Substitutions in a minibinder against a Nocardia DUF4254 protein

The site on this DUF4254 domain-containing protein from Nocardia posed a problem of mixed chemistry. Its mostly helical surface placed tryptophan, leucine and methionine among charged and polar side chains, so a binder had to cover greasy groups while compensating any polar groups it cut off from water.

Target sequence: MTVQTADGPRSRFLPIEVGGVRPILPDWHELSAALRLQIGDRPGDHLVTQLARALAQLHHTRRAQPERAAEIDRRRGDIVTVIDGWVAKQLAPRHPRDRAAASLGGAVDRMAAAQILADHLLMTAENVAEQRVHVAWSRLAALANEWTDLVREVDARRTRPIERR

Starting minibinder, 88 residues: MFSLFFSHRIYRFLRRRVLKEIAFDGDPETQFERALKLLVRLKRERQELEARKRSPEDEERIAELEIEIDLTYDLLYEIVFEMRRRER

A model of the two together, with the target as the first chain:
Amino acid sequence: MTVQTADGPRSRFLPIEVGGVRPILPDWHELSAALRLQIGDRPGDHLVTQLARALAQLHHTRRAQPERAAEIDRRRGDIVTVIDGWVAKQLAPRHPRDRAAASLGGAVDRMAAAQILADHLLMTAENVAEQRVHVAWSRLAALANEWTDLVREVDARRTRPIERR
Amino acid sequence: MFSLFFSHRIYRFLRRRVLKEIAFDGDPETQFERALKLLVRLKRERQELEARKRSPEDEERIAELEIEIDLTYDLLYEIVFEMRRRER
Repeated sequence: MTVQTADGPRSRFLPIEVGGVRPILPDWHELSAALRLQIGDRPGDHLVTQLARALAQLHHTRRAQPERAAEIDRRRGDIVTVIDGWVAKQLAPRHPRDRAAASLGGAVDRMAAAQILADHLLMTAENVAEQRVHVAWSRLAALANEWTDLVREVDARRTRPIERR
Repeated sequence: MFSLFFSHRIYRFLRRRVLKEIAFDGDPETQFERALKLLVRLKRERQELEARKRSPEDEERIAELEIEIDLTYDLLYEIVFEMRRRER
């Protein structure tokens, strides 16, 4: 690993250099910070980043107050719908079948649940080497890879030439 | 005023300390366990400081802990990516 403050320069490396079109979705580093409730509470933050934070808060509350599960699940569904609607608008809705891709809101919601569970298991485990801790963090990493692939797919679809009409 | 310059220097110091504790020259499995242990220790220290009447020294340590915790999370994700890459 380099000892440079590479996080700052590396984190902004891709958005400007991709064919003059900036990515429209937060990368995993930004999203994960929101899921840990570190960012996403300012009006200038990306909409998806703000909604990811809100989903993480809802999952946290669901664990703390399980009697509110039905209300919280409805709120999570609303947020997923808002994310998916926003993504669809960014992809220029000229072809409804082109909008049948995987739910980005669902992906964020699953990552929020996984982050909250991973943190809970870590902080309540007697030994960090426990299988369930390892499994939870491995699942979180798998979801992060999935998110990275989804972001790449959305950017490819957005930059695809659909002009010529 | 001079917080931006101190932030960069403090960040580099904290980053080096986190990397030293994780022993980044070891195998990913060892790095993973050390990073998890560090994360638990840092989060518990923050929790203890947040639970009591806070002096300015406590507030400064909490701010450092936020940085160290964020760095440890970032390293954890990278370590798990490496472990998964080596499996397949």

Every structure and binding effect described here was predicted by computation, not measured. Each round altered the parent, meaning the best design up to that point, and all substitutions were in the binder.

1. Arginine 46 to glutamate and aspartate 70 to asparagine lowered computed binding. Asp70, on helix 3, had formed a salt bridge with target Arg36, whereas neutral Asn70 made only a hydrogen bond. Position 46, on helix 2, lost a faint contact with target Gln38. The binder shifted, breaking the salt bridge from its Lys43 to target Asp119. Weaker charge pairing was a plausible cause.

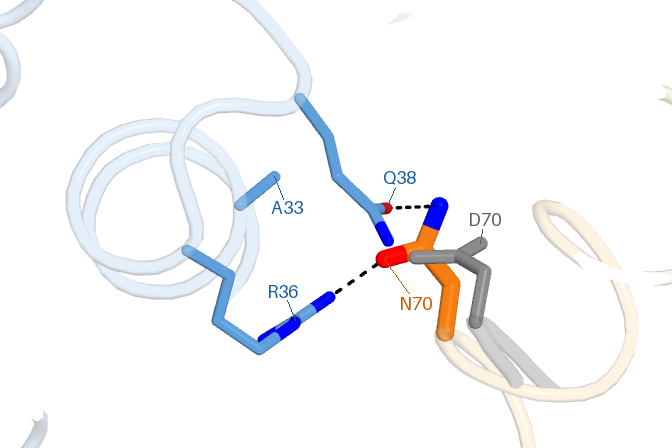
Aspartate 70 to asparagine near target Arg36 and Gln38, with the old side chain gray, the new one orange and target residues blue. In every panel, a dashed line is a polar contact in that particular model; the discussion ignores those that don't recur across predictions.

2. With tyrosine 73 to lysine and tyrosine 77 to aspartate, computed binding fell sharply. On helix 3, Tyr73 had lain against target Arg36 and Trp137 and hydrogen-bonded to Asp119. Tyr77 had covered target Trp28, Ser32, Trp137 and Leu140 and hydrogen-bonded to Arg36 and Gln115. The variant could not be placed reliably, perhaps because charges were poor replacements for rings that both packed and bonded.

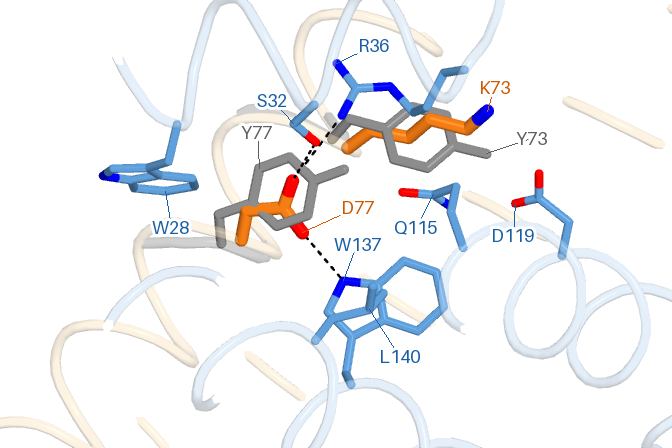
Tyrosine 73 to lysine and tyrosine 77 to aspartate, with target Trp28, Arg36, Asp119 and Trp137.

3. Phenylalanine 24 to alanine and glutamate 78 to lysine left computed binding about level. Neither loop position 24 nor position 78 on helix 3 engaged the target consistently, before or after, which probably explained the tolerance. The parent was retained.

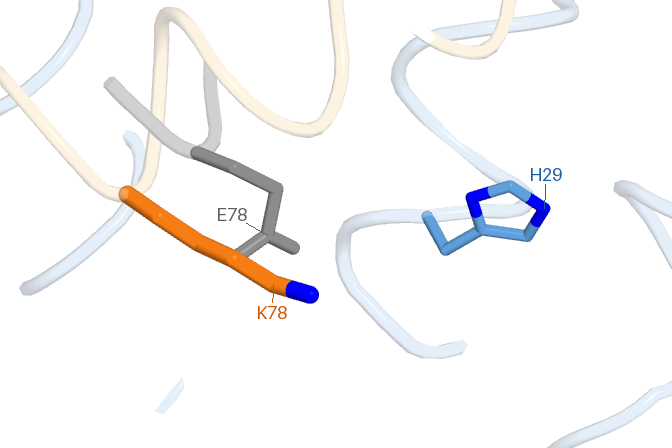
Glutamate 78 to lysine, with target His29.

4. Tyrosine 11 to phenylalanine plus lysine 43 to glutamate was expected to hurt badly. Lys43, on helix 2, had paired with target Asp119 and rested against Met123, while Tyr11 on helix 1 only grazed target Asp7. No dependable binding geometry emerged. Repulsion between Glu43 and the target aspartate was a reasonable suspect.

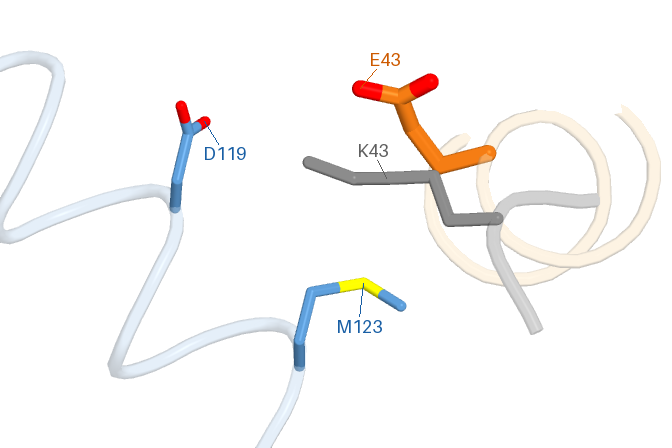
Lysine 43 to glutamate beside target Asp119 and Met123.

5. Tyrosine 73 to phenylalanine and arginine 84 to leucine sent computed binding far down. Phe73 still met target Arg36 and Trp137, and reached Gln115 and Leu140, but had no hydroxyl to offer Asp119. Further along helix 3, Arg84 had hydrogen-bonded to target Ser138 and leaned on Ala142; Leu84 held no lasting contact. Either polar loss could have mattered, as could the shift that drew binder Tyr77 off target Trp137.

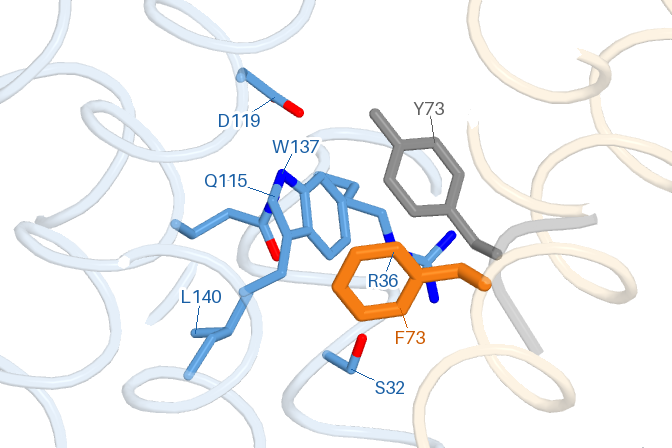
Tyrosine 73 to phenylalanine among target Arg36, Gln115, Asp119 and Trp137.

6. After leucine 71 to methionine and arginine 84 to isoleucine, computed binding went down. Position 71 on helix 3 stayed out of the interface. Ile84 merely brushed target Ser138 and Ala141, without the arginine's hydrogen bond. As in round 5, a shorter, nonpolar side chain seemed a poor match here.

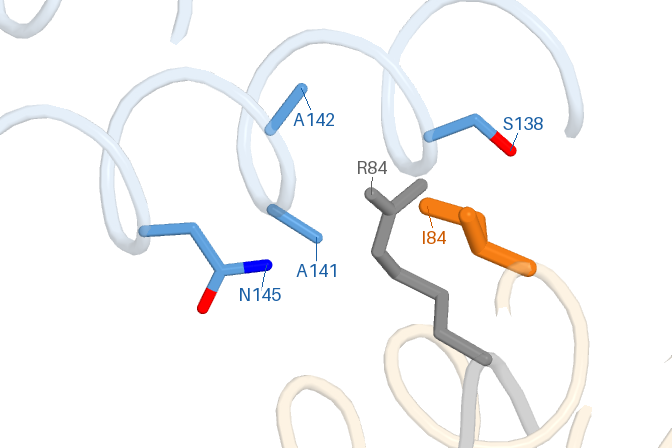
Arginine 84 to isoleucine, with target Ser138, Ala141 and Ala142.

7. Glutamate 33 to alanine and lysine 37 to arginine made little difference to computed binding. Both helix 2 positions faced a target loop. Glu33 had only skimmed target Val128 and Ala129, so there was apparently little to lose, and Arg37 lay against Val128 as the lysine had. Neither substitution was adopted in this round.

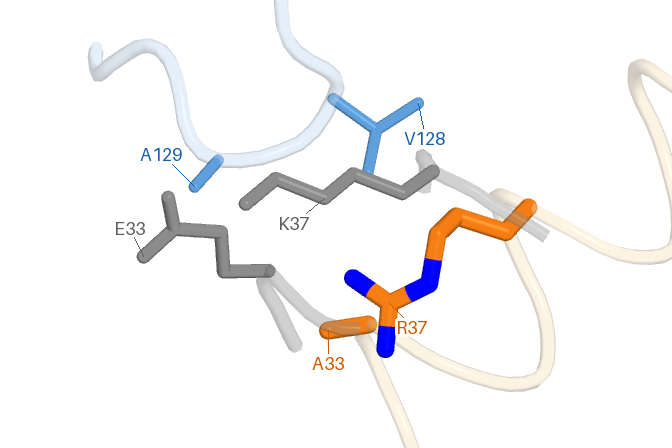
Glutamate 33 to alanine and lysine 37 to arginine, with target Val128 and Ala129.

8. Leucine 39 to valine together with tyrosine 77 to valine was expected to hurt. On helix 2, Val39 kept target Leu122 but no longer reached Trp137. Val77 touched target Trp28 and Ala141, giving up Trp137 and the tyrosine's hydrogen bonds. Both shorter side chains thus withdrew from the same indole ring, a likely cost that could not be divided between them.

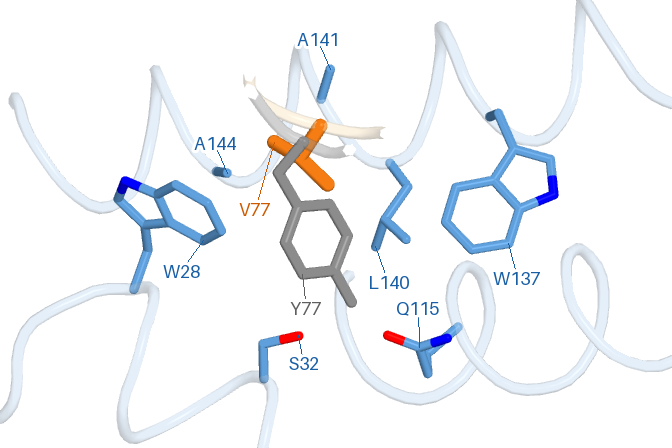
Tyrosine 77 to valine among target Trp28, Trp137 and Ala141.

9. Lysine 43 to alanine and arginine 44 to phenylalanine brought computed binding steeply down. Ala43 still touched target Met123 but could not pair with Asp119. Its neighbor Phe44 settled against Met123, while binder Val40 lost that contact. The added ring apparently could not make up for the missing charge pair.

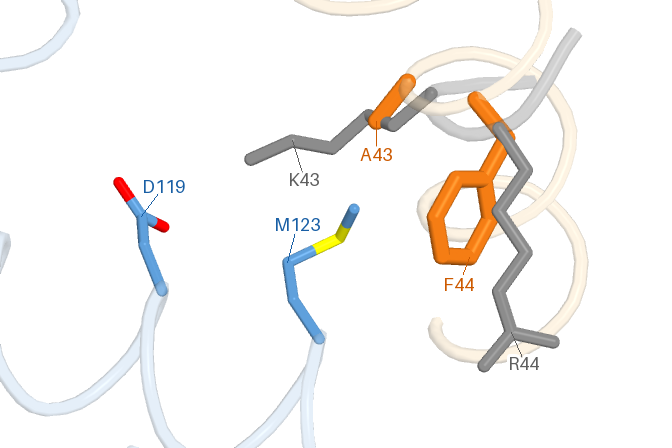
Lysine 43 to alanine and arginine 44 to phenylalanine, with target Asp119 and Met123.

10. For arginine 15 to histidine with lysine 43 to asparagine, the drop in computed binding was large. Position 15 on helix 1 lost only glancing contacts with target Val3 and Gln4. Asn43 stayed against target Met123 without the salt bridge. Alongside rounds 4 and 9, this suggested that position 43 needed reach and positive charge, beyond mere polarity.

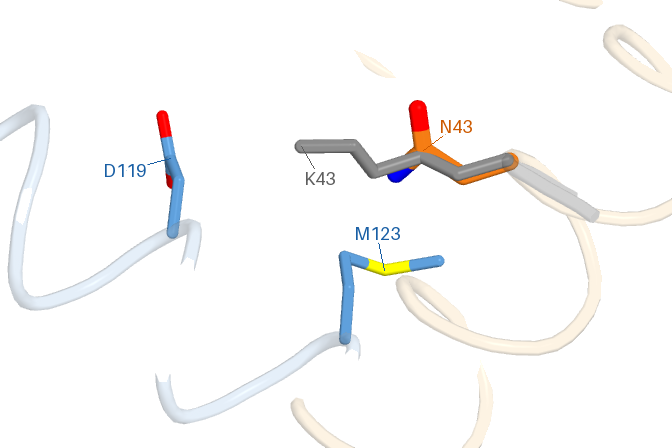
Lysine 43 to asparagine beside target Asp119 and Met123.

11. Leucine 39 to alanine and leucine 75 to arginine were expected to hurt severely. Ala39 lost target Trp137 and scarcely reached Leu122, and position 75 on helix 3 let go of target Met1. As in round 8, trimming Leu39 may have left a gap in the hydrophobic packing, although the new arginine could have contributed.

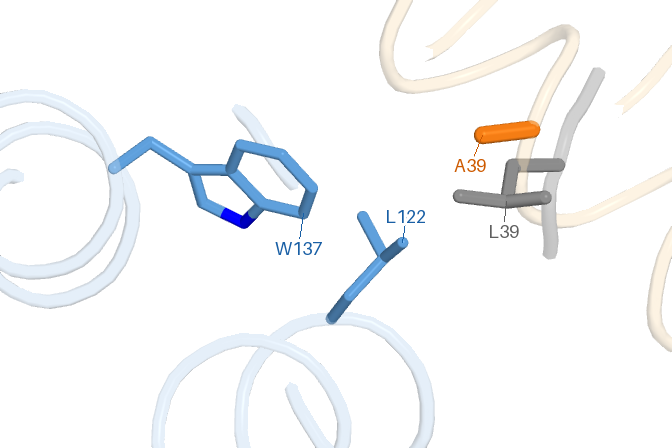
Leucine 39 to alanine, with target Leu122 and Trp137.

12. Under leucine 36 to isoleucine and glutamate 66 to tryptophan, computed binding held roughly steady. Ile36, on helix 2, kept target Leu122, Val128 and Trp137 and added Val133, while Trp66 on helix 3 lay against target Gln38. The binder moved and its Lys43 salt bridge opened, so extra packing may have offset that loss. The parent stayed.

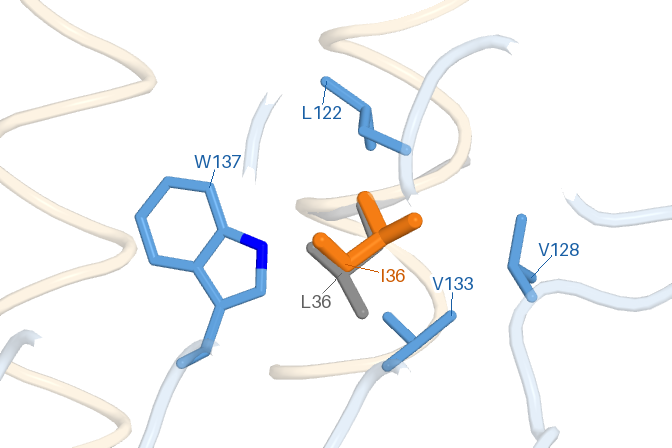
Leucine 36 to isoleucine among target Leu122, Val128, Val133 and Trp137.

13. Arginine 16 to phenylalanine and tyrosine 77 to alanine reduced computed binding. Position 16 on helix 1 had no stable target partner in either form. Ala77 touched target Phe13 in a shifted complex but retained none of the tyrosine's contacts, and binder Phe81 came off target Ala141 and Ala144. Removing the tyrosine was the likelier cause.

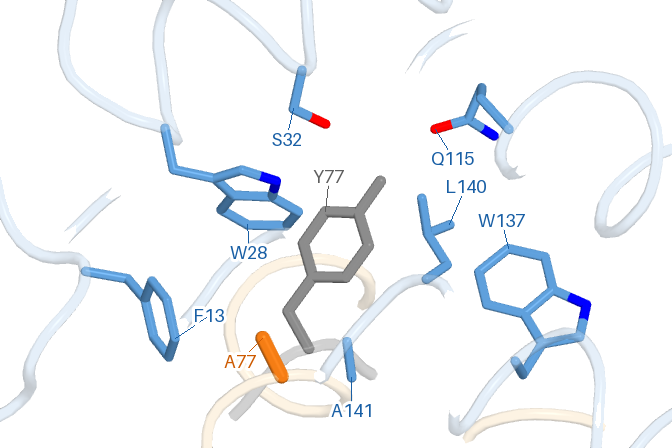
Tyrosine 77 to alanine, with target Phe13, Trp28, Gln115 and Trp137.

14. Glutamate 78 to asparagine combined with methionine 83 to proline was expected to hurt. Position 78 remained off the target, while Pro83 lost the methionine's contact with target His134. Proline lacks a backbone hydrogen-bond donor and may have distorted helix 3. In the altered complex, binder Lys43 also lost its salt bridge.

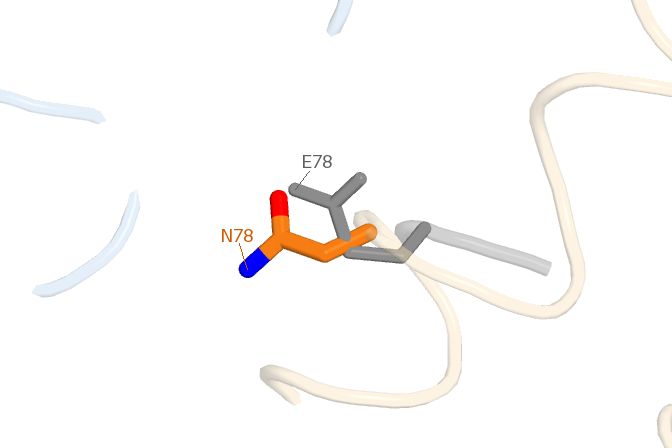
Glutamate 78 to asparagine, with the old binder overlaid on the new pose and no target residue near enough to draw.

15. Methionine 1 to tyrosine and proline 28 to leucine raised computed binding. Tyr1, at the binder's tip, lightly touched target Gln38 and Ile39, where methionine had made no persistent contact. Position 28 on helix 2 stayed clear of the target. The binder repositioned, but these contacts did not explain the gain. Both substitutions passed into the new parent.

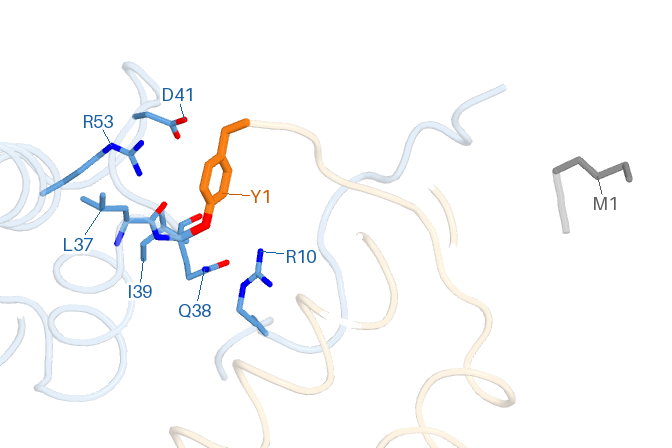
Methionine 1 to tyrosine near target Gln38 and Ile39, with the old binder overlaid on the new pose.

16. Phenylalanine 5 to tyrosine and tyrosine 77 to arginine took computed binding below that of the new parent. Position 5 on helix 1 made no regular target contact either way. Arg77 kept target Trp28, met Ala144 and hydrogen-bonded to Asn145, but abandoned Ser32, Arg36, Gln115 and Trp137. Length and a different hydrogen bond seemed unable to replace the phenol ring.

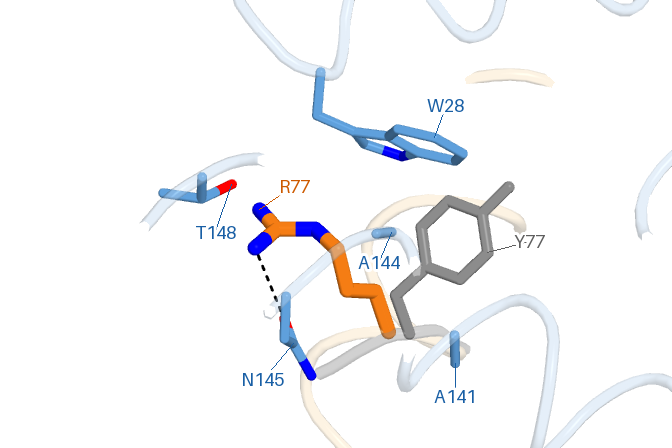
Tyrosine 77 to arginine near target Trp28, Ala144 and Asn145, with the old binder overlaid on the new pose.

17. Tyrosine 1 to phenylalanine and aspartate 70 to glutamate were expected neither to help nor to hurt appreciably. Phe1 lost the tyrosine's faint contacts. Glu70 preserved the salt bridge with target Arg36 and added a hydrogen bond to Gln38. Read with round 1, this suggested that charge mattered more than length at position 70. The parent was unchanged.

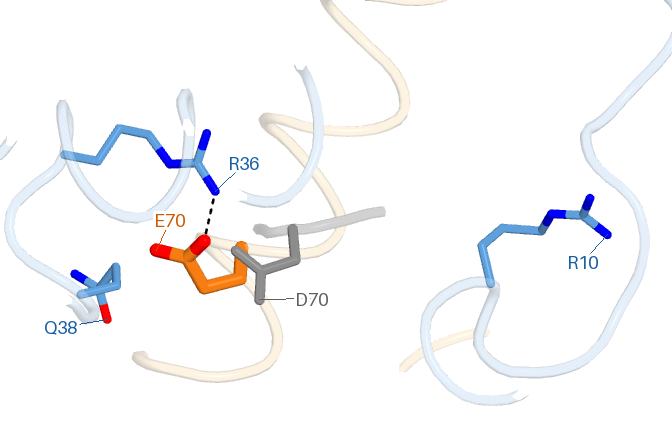
Aspartate 70 to glutamate, with target Arg10, Arg36 and Gln38.

18. With phenylalanine 32 to glutamate and lysine 37 to arginine, computed binding went up. Phe32, on helix 2, had rested on target His134 and Trp137. Glu32 left the tryptophan but stayed against the histidine and hydrogen-bonded to it, a natural pairing of carboxylate and imidazole. Arg37 kept target Val128, and a shift brought binder Glu33, Leu36 and Val80 against target Ala129, Val133 and Ser138, respectively. Arg37 had brought no evident gain in round 7, but its partner and parent differed there, so neither substitution was isolated. Both were kept.

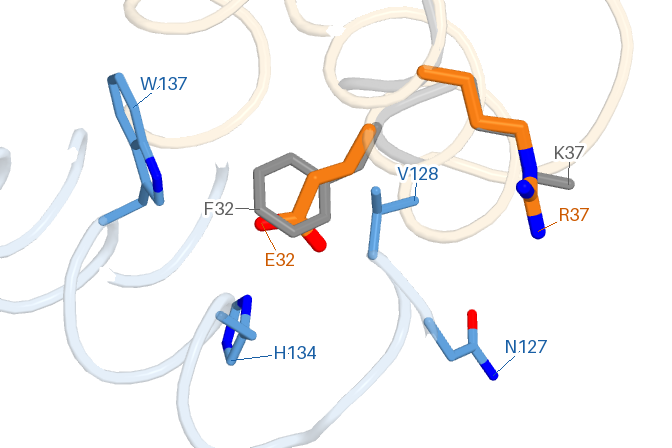
Phenylalanine 32 to glutamate and lysine 37 to arginine, with target Val128, His134 and Trp137.

The best design came from round 18. It carried Tyr1, Leu28, Glu32 and Arg37, and was predicted to bind better than the start, with a confidently modelled interface.

Final sequence: YFSLFFSHRIYRFLRRRVLKEIAFDGDLETQEERALRLLVRLKRERQELEARKRSPEDEERIAELEIEIDLTYDLLYEIVFEMRRRER

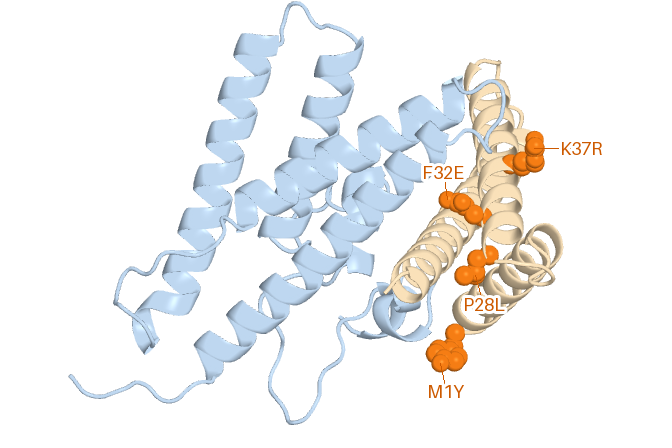
The final complex, with the target pale blue, the binder pale orange and side chains that differ from the start as orange spheres.

Because substitutions came in pairs, the preferences of single positions remained inferences. The predictions favored a hydrophobic center on binder helices 2 and 3, with Leu36, Leu39, Leu76 and Val80 around target Trp137, Val40 on target Leu122 and Met123, and Phe81 against target Trp28 and Ala141. Isoleucine was tolerated at 36, whereas designs with a smaller residue at 39 fared worse. Tyrosine was preferred at 73 and 77, where it combined ring packing with hydrogen bonding.

Around that center, the predictions favored matched polar partners: lysine at 43 for target Asp119, either acid at 70 for target Arg36, and arginine at 84 for target Ser138. Glutamate at 32, facing target His134, was favored in company with arginine at 37. The changes to avoid were neutralizing or reversing the charge at 43, neutralizing 70, replacing either interface tyrosine, shrinking 39, making 84 nonpolar and putting proline at 83.